Engineer: The target is a TfoX/Sxy family protein from the Terrabacteria group: MAYDELLAKRVQKTLAACGLEFIERKMFGGIAFMLNGNMCCGIIQDELVLRVGRETAREMIQDDHIRTMDFTGRPMHGFVMVEAEALMNNNSLFEWLEPAISFASSLPPK

The starting nanobody, numbered sequentially along its chain, is: QVKLEESGGGLVQAGGSLRLSCAASGRITDNYLVGWFRQTPGKERELVAAIGWGTDITHYADSVKGRFTISRDNAKSTVYLQMNSLKPEDTAVYYCAAYDARDWDQYWGPGTQVTVSS

Here is the predicted structure of the unmutated complex.
Amino acid sequence: MAYDELLAKRVQKTLAACGLEFIERKMFGGIAFMLNGNMCCGIIQDELVLRVGRETAREMIQDDHIRTMDFTGRPMHGFVMVEAEALMNNNSLFEWLEPAISFASSLPPK
Amino acid sequence: QVKLEESGGGLVQAGGSLRLSCAASGRITDNYLVGWFRQTPGKERELVAAIGWGTDITHYADSVKGRFTISRDNAKSTVYLQMNSLKPEDTAVYYCAAYDARDWDQYWGPGTQVTVSS
Repeated sequence: MAYDELLAKRVQKTLAACGLEFIERKMFGGIAFMLNGNMCCGIIQDELVLRVGRETAREMIQDDHIRTMDFTGRPMHGFVMVEAEALMNNNSLFEWLEPAISFASSLPPK
Repeated sequence: QVKLEESGGGLVQAGGSLRLSCAASGRITDNYLVGWFRQTPGKERELVAAIGWGTDITHYADSVKGRFTISRDNAKSTVYLQMNSLKPEDTAVYYCAAYDARDWDQYWGPGTQVTVSS
């Protein structure tokens, strides 16, 4: 399965512009961006995956284009998926990634 | 550590069927997906099908929907891919993969060749 490689390059450039060191990890149908051993964000097909923590995720899923990640058949609380339609609207990619960058930066390194 | 070993590959005529098996050893828990990728020379591996280890969730590539069926037998620690109505474009090396969603780790088997003759 492919993921949106142009979106992945946008994420890579955005993280690099923030001065972040990250590791890319390919996964089932997608790619994940790891900060200090902690998952920060990723892409499955054309959707953006964000690890934002439970409280922020609960707020974000009020948007019809955002849902709790359940790719394994279990809700992964603290993780959301953002539909491509929302990414095509007028928000910058950094604005989408900022909550995930903040959450991952708050975790101890692994 | 998870180890994966595929079997059941081979040569089959177009329109035929094959059943792939993936035997897993090591600890696989309910947060895992296990499934199949395939790769042709010069291309990256693409998802074919995946199944949740502790759930009934399944994922299929559009190109195989209706023709392939993924299933599991947790007692044997085995995942199966039933491939029906095979086409020459299904020719590839098929890799079993297991994905640990908690740690975002992925494990691969060595692969098994499937060749569909026209």

Where does it sit?

Analyst: Against target strand residues including Arg25 and Ala32, and loops bearing Met27, Phe28 and the stretch from Met69 to Arg74. Every structure and binding outcome here is computed, not measured.

Engineer: What does p.Tyr99Lys in CDR3 do?

Analyst: It makes a poorer predicted binder, with no reliable pose. Tyr99 rests against the target's Met27 and Phe28, greasy neighbours that probably suit a ring better than a charge.

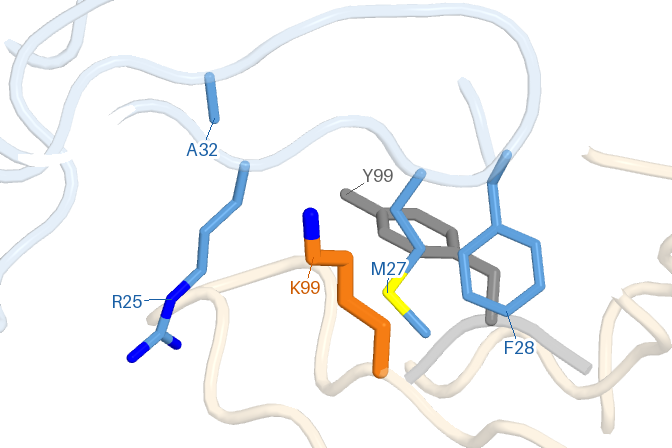
The p.Tyr99Lys substitution near target Met27 and Phe28, with the old side chain gray, the new orange and target residues blue. Each close-up shows one of several predicted models, with close polar atoms joined by dashes; some don't hold up in repeat predictions, and the text doesn't count them.

Engineer: And p.Leu33Phe, p.Ile57Arg and p.Ala101His, one in each CDR?

Analyst: This mutant is a better predicted binder and becomes the parent sequence. Phe33 keeps the target's Phe71 and Thr72 but leaves Phe28. Arg57 adds hydrogen bonds, impossible for isoleucine's side chain, to the target backbone at Asp70 and Phe71. His101 trades target Met76 for Met27, Ile44, Met69 and Phe71. This comparison cannot divide the credit.

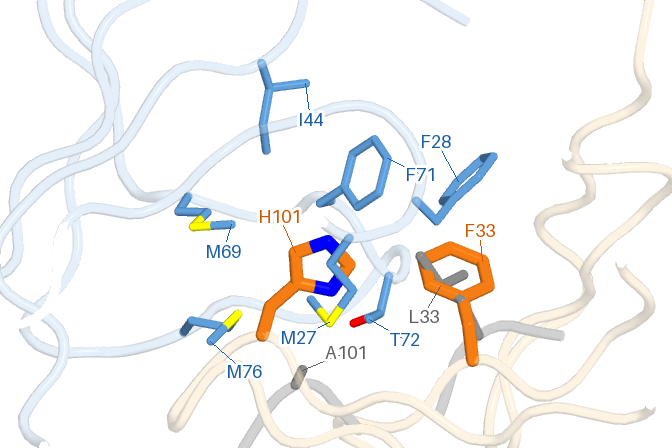
The p.Ala101His and p.Leu33Phe substitutions with target Met27, Phe28, Phe71 and Thr72.

Engineer: What about p.Gly52Ala in CDR2?

Analyst: The result is a better predicted binder, so Ala52 stays. Glycine has no steady contact, whereas the new methyl meets the target's Thr72, perhaps filling a small gap. Binder Asn31 also reaches target Met76.

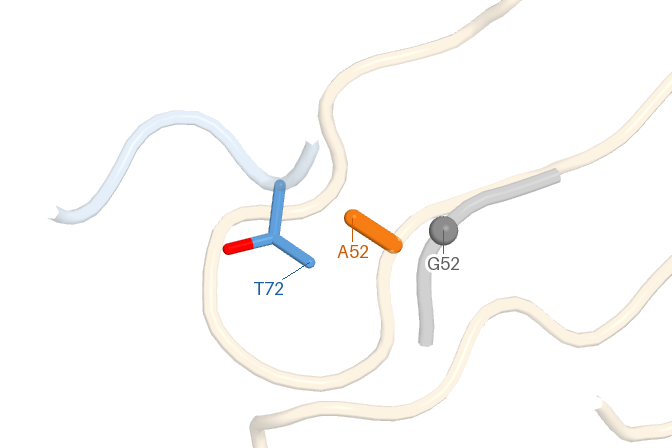
The p.Gly52Ala substitution beside target Thr72.

Engineer: How does p.Arg57Glu fare?

Analyst: It is a far poorer predicted binder that cannot be placed with confidence. Arginine can donate hydrogen bonds to the target's Asp70 and Phe71 backbone. Glutamate cannot, and its charge may be repelled by Asp70.

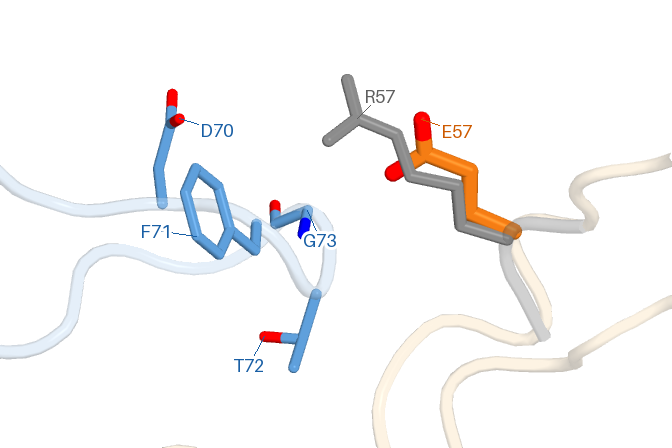
The p.Arg57Glu mutant laid onto the parent's pose, with target Asp70 through Gly73.

Engineer: Suppose CDR3 takes p.Asp100Glu and p.Trp104Leu?

Analyst: That yields a much poorer predicted binder, with an uncertain pose. Asp100 only grazes target Met27, while Trp104 spreads across Met27, Gly30, Ile31, Ala32, Met39 and Ile44. Losing that broad ring is the likelier cause, though neither substitution is isolated.

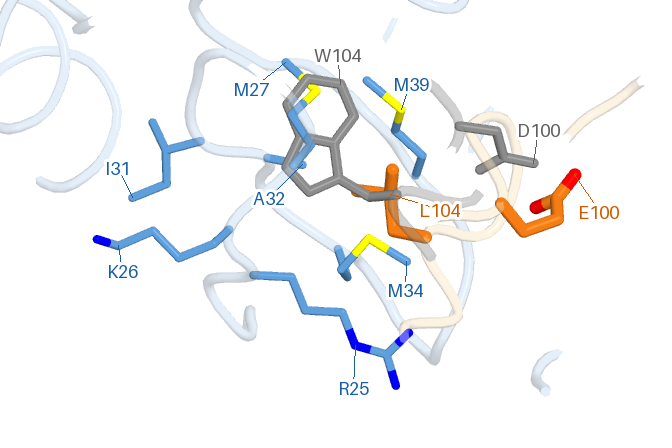
The p.Trp104Leu and p.Asp100Glu substitutions near target Met27, Ile31, Ala32 and Met39.

Engineer: And p.Gln106Leu, toward the end of CDR3?

Analyst: It gives a poorer predicted binder. Gln106 lies against the target's Met27, and leucine meets Phe28 instead. That looks chemically reasonable, so the contacts leave the decline unexplained.

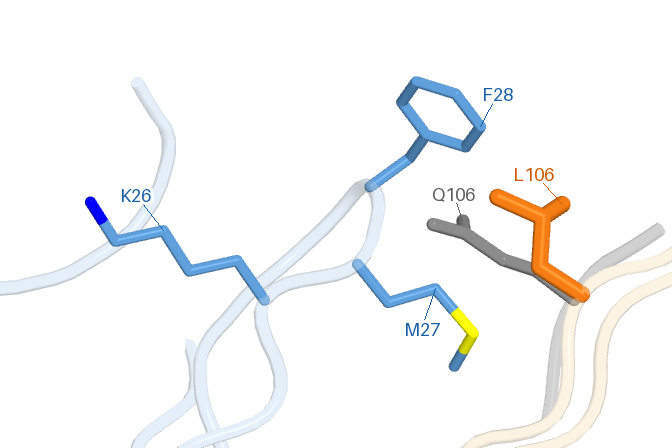
The p.Gln106Leu substitution with target Lys26, Met27 and Phe28.

Engineer: What of p.His101Pro, p.Asp103Gly and p.Trp104Phe?

Analyst: Together they make a far poorer predicted binder, lacking a dependable pose. In the parent sequence, His101 touches target Met27 and Phe71, Asp103 bonds to Arg25 through its backbone and pairs with Lys110, and Trp104 covers the hydrophobic patch. Reduced packing, the missing charge or altered loop shape could each matter.

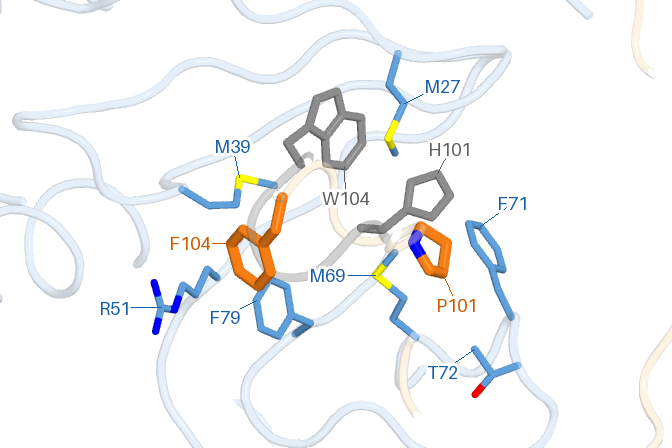
The p.Trp104Phe and p.His101Pro substitutions laid onto the parent's pose, near target Met27, Met39 and Phe71.

Engineer: What happens with p.Gln106Phe?

Analyst: A much poorer predicted binder results, and no convincing pose replaces glutamine's contact with target Met27. Taken with leucine, this suggests the position prefers a polar side chain.

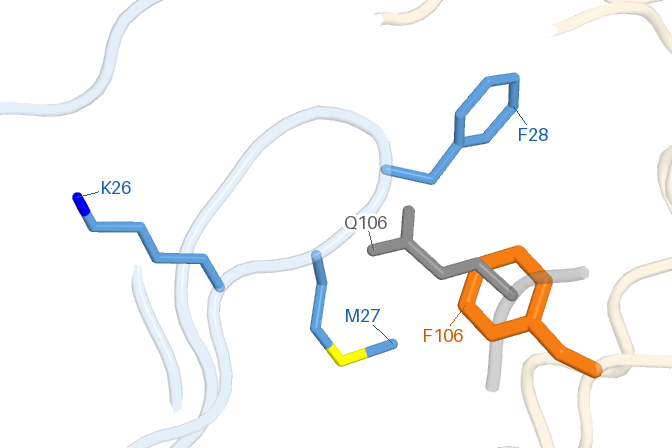
The p.Gln106Phe substitution with target Lys26, Met27 and Phe28.

Engineer: And p.Phe33Leu, restoring the starting residue?

Analyst: The mutant is a far poorer predicted binder, its placement unresolved. Phe33 leans on the target's Phe71 and Thr72. Leucine reaches both in the starting design, so the ring's importance probably depends on the substitutions now surrounding it.

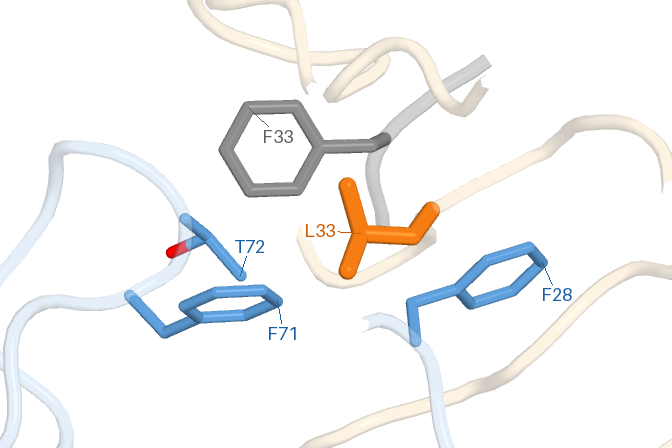
The p.Phe33Leu substitution with target Phe28, Phe71 and Thr72.

Engineer: What if p.Phe33Leu comes with p.Asp103Phe?

Analyst: Again we get a far poorer predicted binder without a trustworthy pose. Besides the ring beside target Phe71, it gives up the acid that pairs with target Lys110. Leu33 alone is already damaging, so Phe103's effect is unclear.

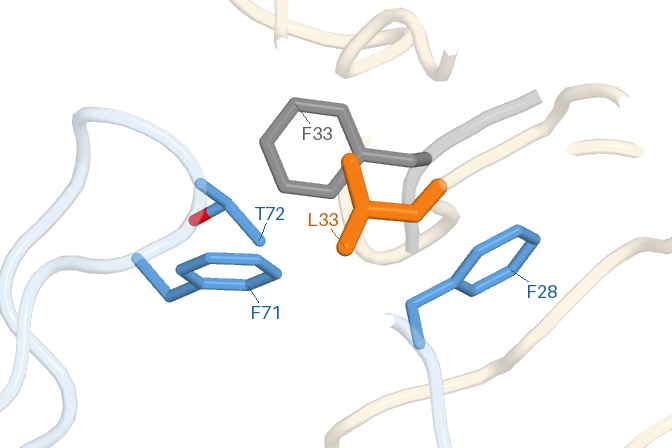
This mutant's p.Phe33Leu substitution near target Phe28, Phe71 and Thr72.

Engineer: And p.Phe33Leu with p.Arg57Ile?

Analyst: This too is a much poorer predicted binder, with no settled pose. It removes both the ring and the arginine that engage the target loop around Phe71. Restoring the starting pair evidently does not suit a binder carrying Ala52 and His101.

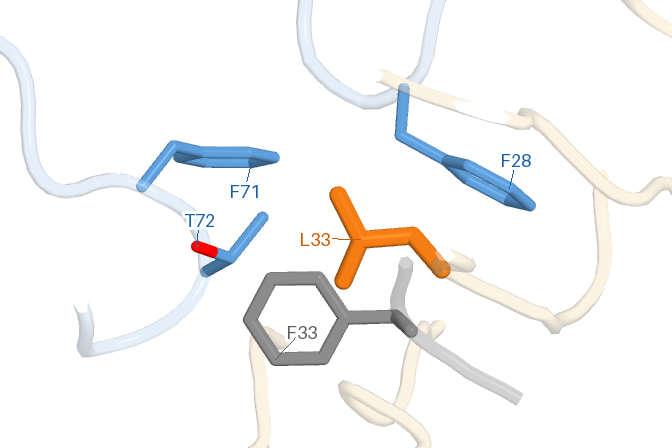
The p.Phe33Leu substitution from this pair, with target Phe28, Phe71 and Thr72.

Engineer: How about p.Tyr99Phe with p.Asp100Glu?

Analyst: They give a far better predicted binder, the new parent sequence. Phe99 touches target Met27 and Phe28, where tyrosine in the preceding parent reaches only Met27. Glu100, like aspartate, merely brushes Met27. Binder Asp30 and Gln106 gain hydrogen bonds with target Thr72 and Lys26, respectively. Shedding a hydroxyl may suit this nonpolar spot, but the substitutions share the credit.

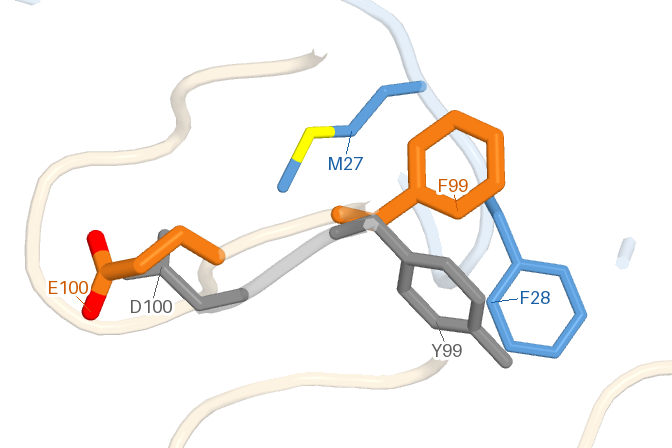
The p.Tyr99Phe and p.Asp100Glu substitutions beside target Met27 and Phe28.

Engineer: What follows from p.Phe33Glu and, in CDR3, p.Arg102Ser?

Analyst: A far poorer predicted binder, whose position is uncertain. Phe33 now contacts target Phe28, Phe71 and Thr72, an unpromising setting for a charge. Serine removes a like charge near target Arg51, but is probably too short to reproduce Arg102's packing with Met76 and Phe79 or its hydrogen bond to His77's backbone. Either substitution could be responsible.

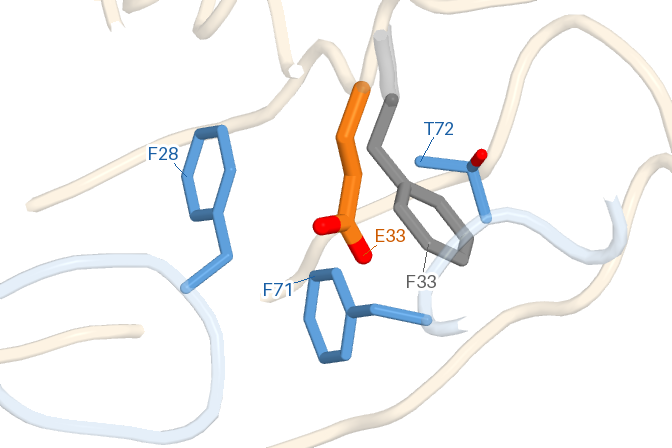
The p.Phe33Glu substitution with target Phe28, Phe71 and Thr72.

Engineer: And p.Ala52Tyr, p.Phe99Leu and p.Asp105Glu?

Analyst: That combination is a much poorer predicted binder. Tyr52 extends beyond alanine's contact with target Thr72 to Phe71 and Gly73, hydrogen bonding to Phe71's backbone. However, Leu99 and binder Phe33 both lose target Phe28, and Glu105 drops aspartate's salt bridge to target Arg25. Those losses plausibly outweigh the gains.

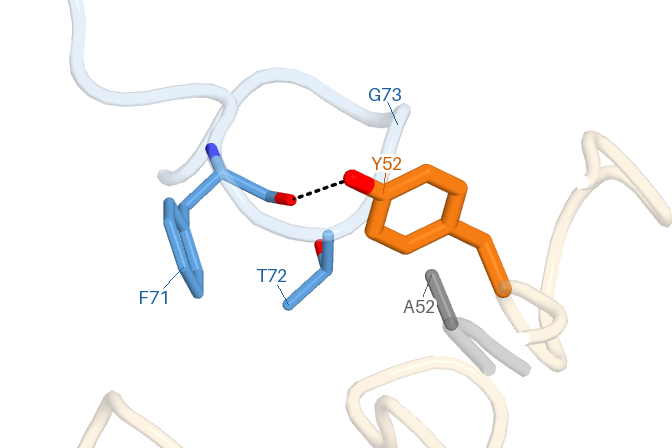
The p.Ala52Tyr substitution with target Phe71, Thr72 and Gly73.

Engineer: What does p.Thr55Ala in CDR2 do?

Analyst: It produces a better predicted binder and is carried forward. Alanine keeps target Gly73 but gives up threonine's hydrogen bond to Thr72's backbone and its contact with Arg74. Binder Arg57 gains Gly73, while Ala52 leaves Thr72. A smaller residue may let the loops settle, but the contacts offer no clear explanation.

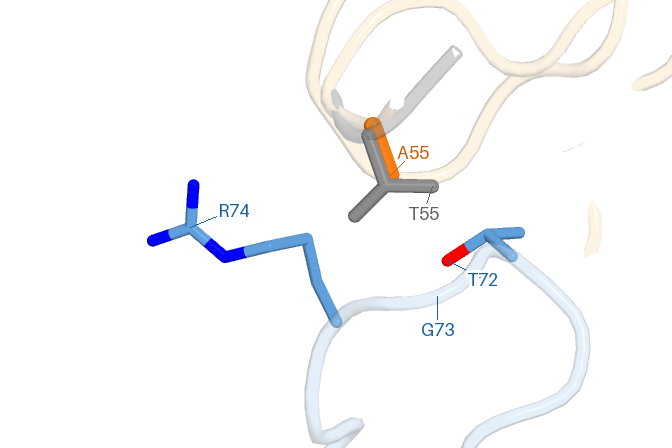
The p.Thr55Ala substitution with target Thr72, Gly73 and Arg74.

Engineer: And p.Arg57Gly?

Analyst: This mutant is a far poorer predicted binder. The hydrogen bonds to the target's Asp70 and Phe71 backbone disappear, glycine scarcely reaches Thr72, and the pose shifts. As with glutamate, the inference is that arginine anchors this loop.

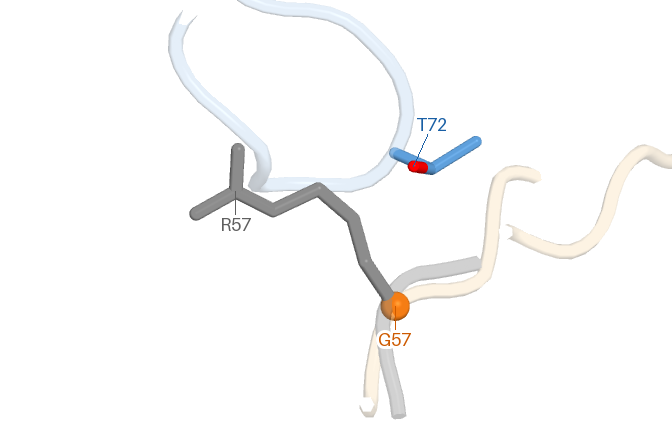
The p.Arg57Gly substitution near target Thr72, with the old binder laid onto the new pose.

Engineer: Which design comes out best overall?

Analyst: The one carrying Phe33, Ala52, Ala55, Arg57, Phe99, Glu100 and His101, a far better predicted binder than the start, with a confidently modelled interface: QVKLEESGGGLVQAGGSLRLSCAASGRITDNYFVGWFRQTPGKERELVAAIAWGADRTHYADSVKGRFTISRDNAKSTVYLQMNSLKPEDTAVYYCAAFEHRDWDQYWGPGTQVTVSS

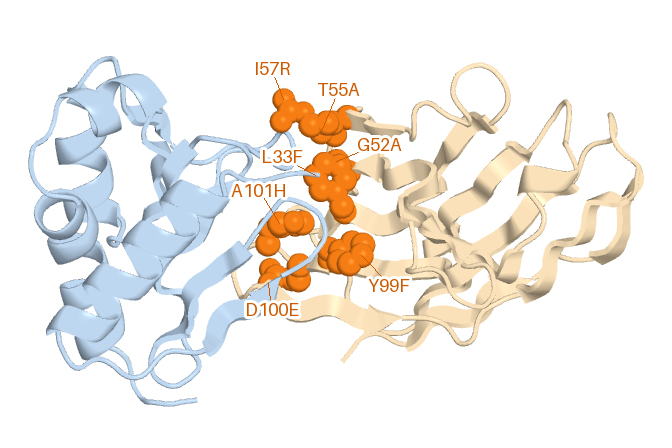
The final complex, with the target pale blue, the binder pale orange and side chains that differ from the start as orange spheres.

Engineer: So what does this target want?

Analyst: The predictions favor aromatic binder residues on its nonpolar surfaces: Phe33 against target Phe28 and Phe71, Phe99 against Met27 and Phe28, His101 against Met27 and Phe71, and Trp104 across the patch around Ala32. They favor Arg57 bonding to the target backbone at Asp70 and Phe71, small alanines at binder positions 52 and 55, and polar Gln106. Binder Asp103 and Asp105 pair with target Lys110 and Arg25, although these acids, like His101 and Trp104, are only changed in combination. The predictions argue against charge at binder position 99, leucine or an acid at 33, an acid or glycine at 57, and hydrophobic replacements at 106.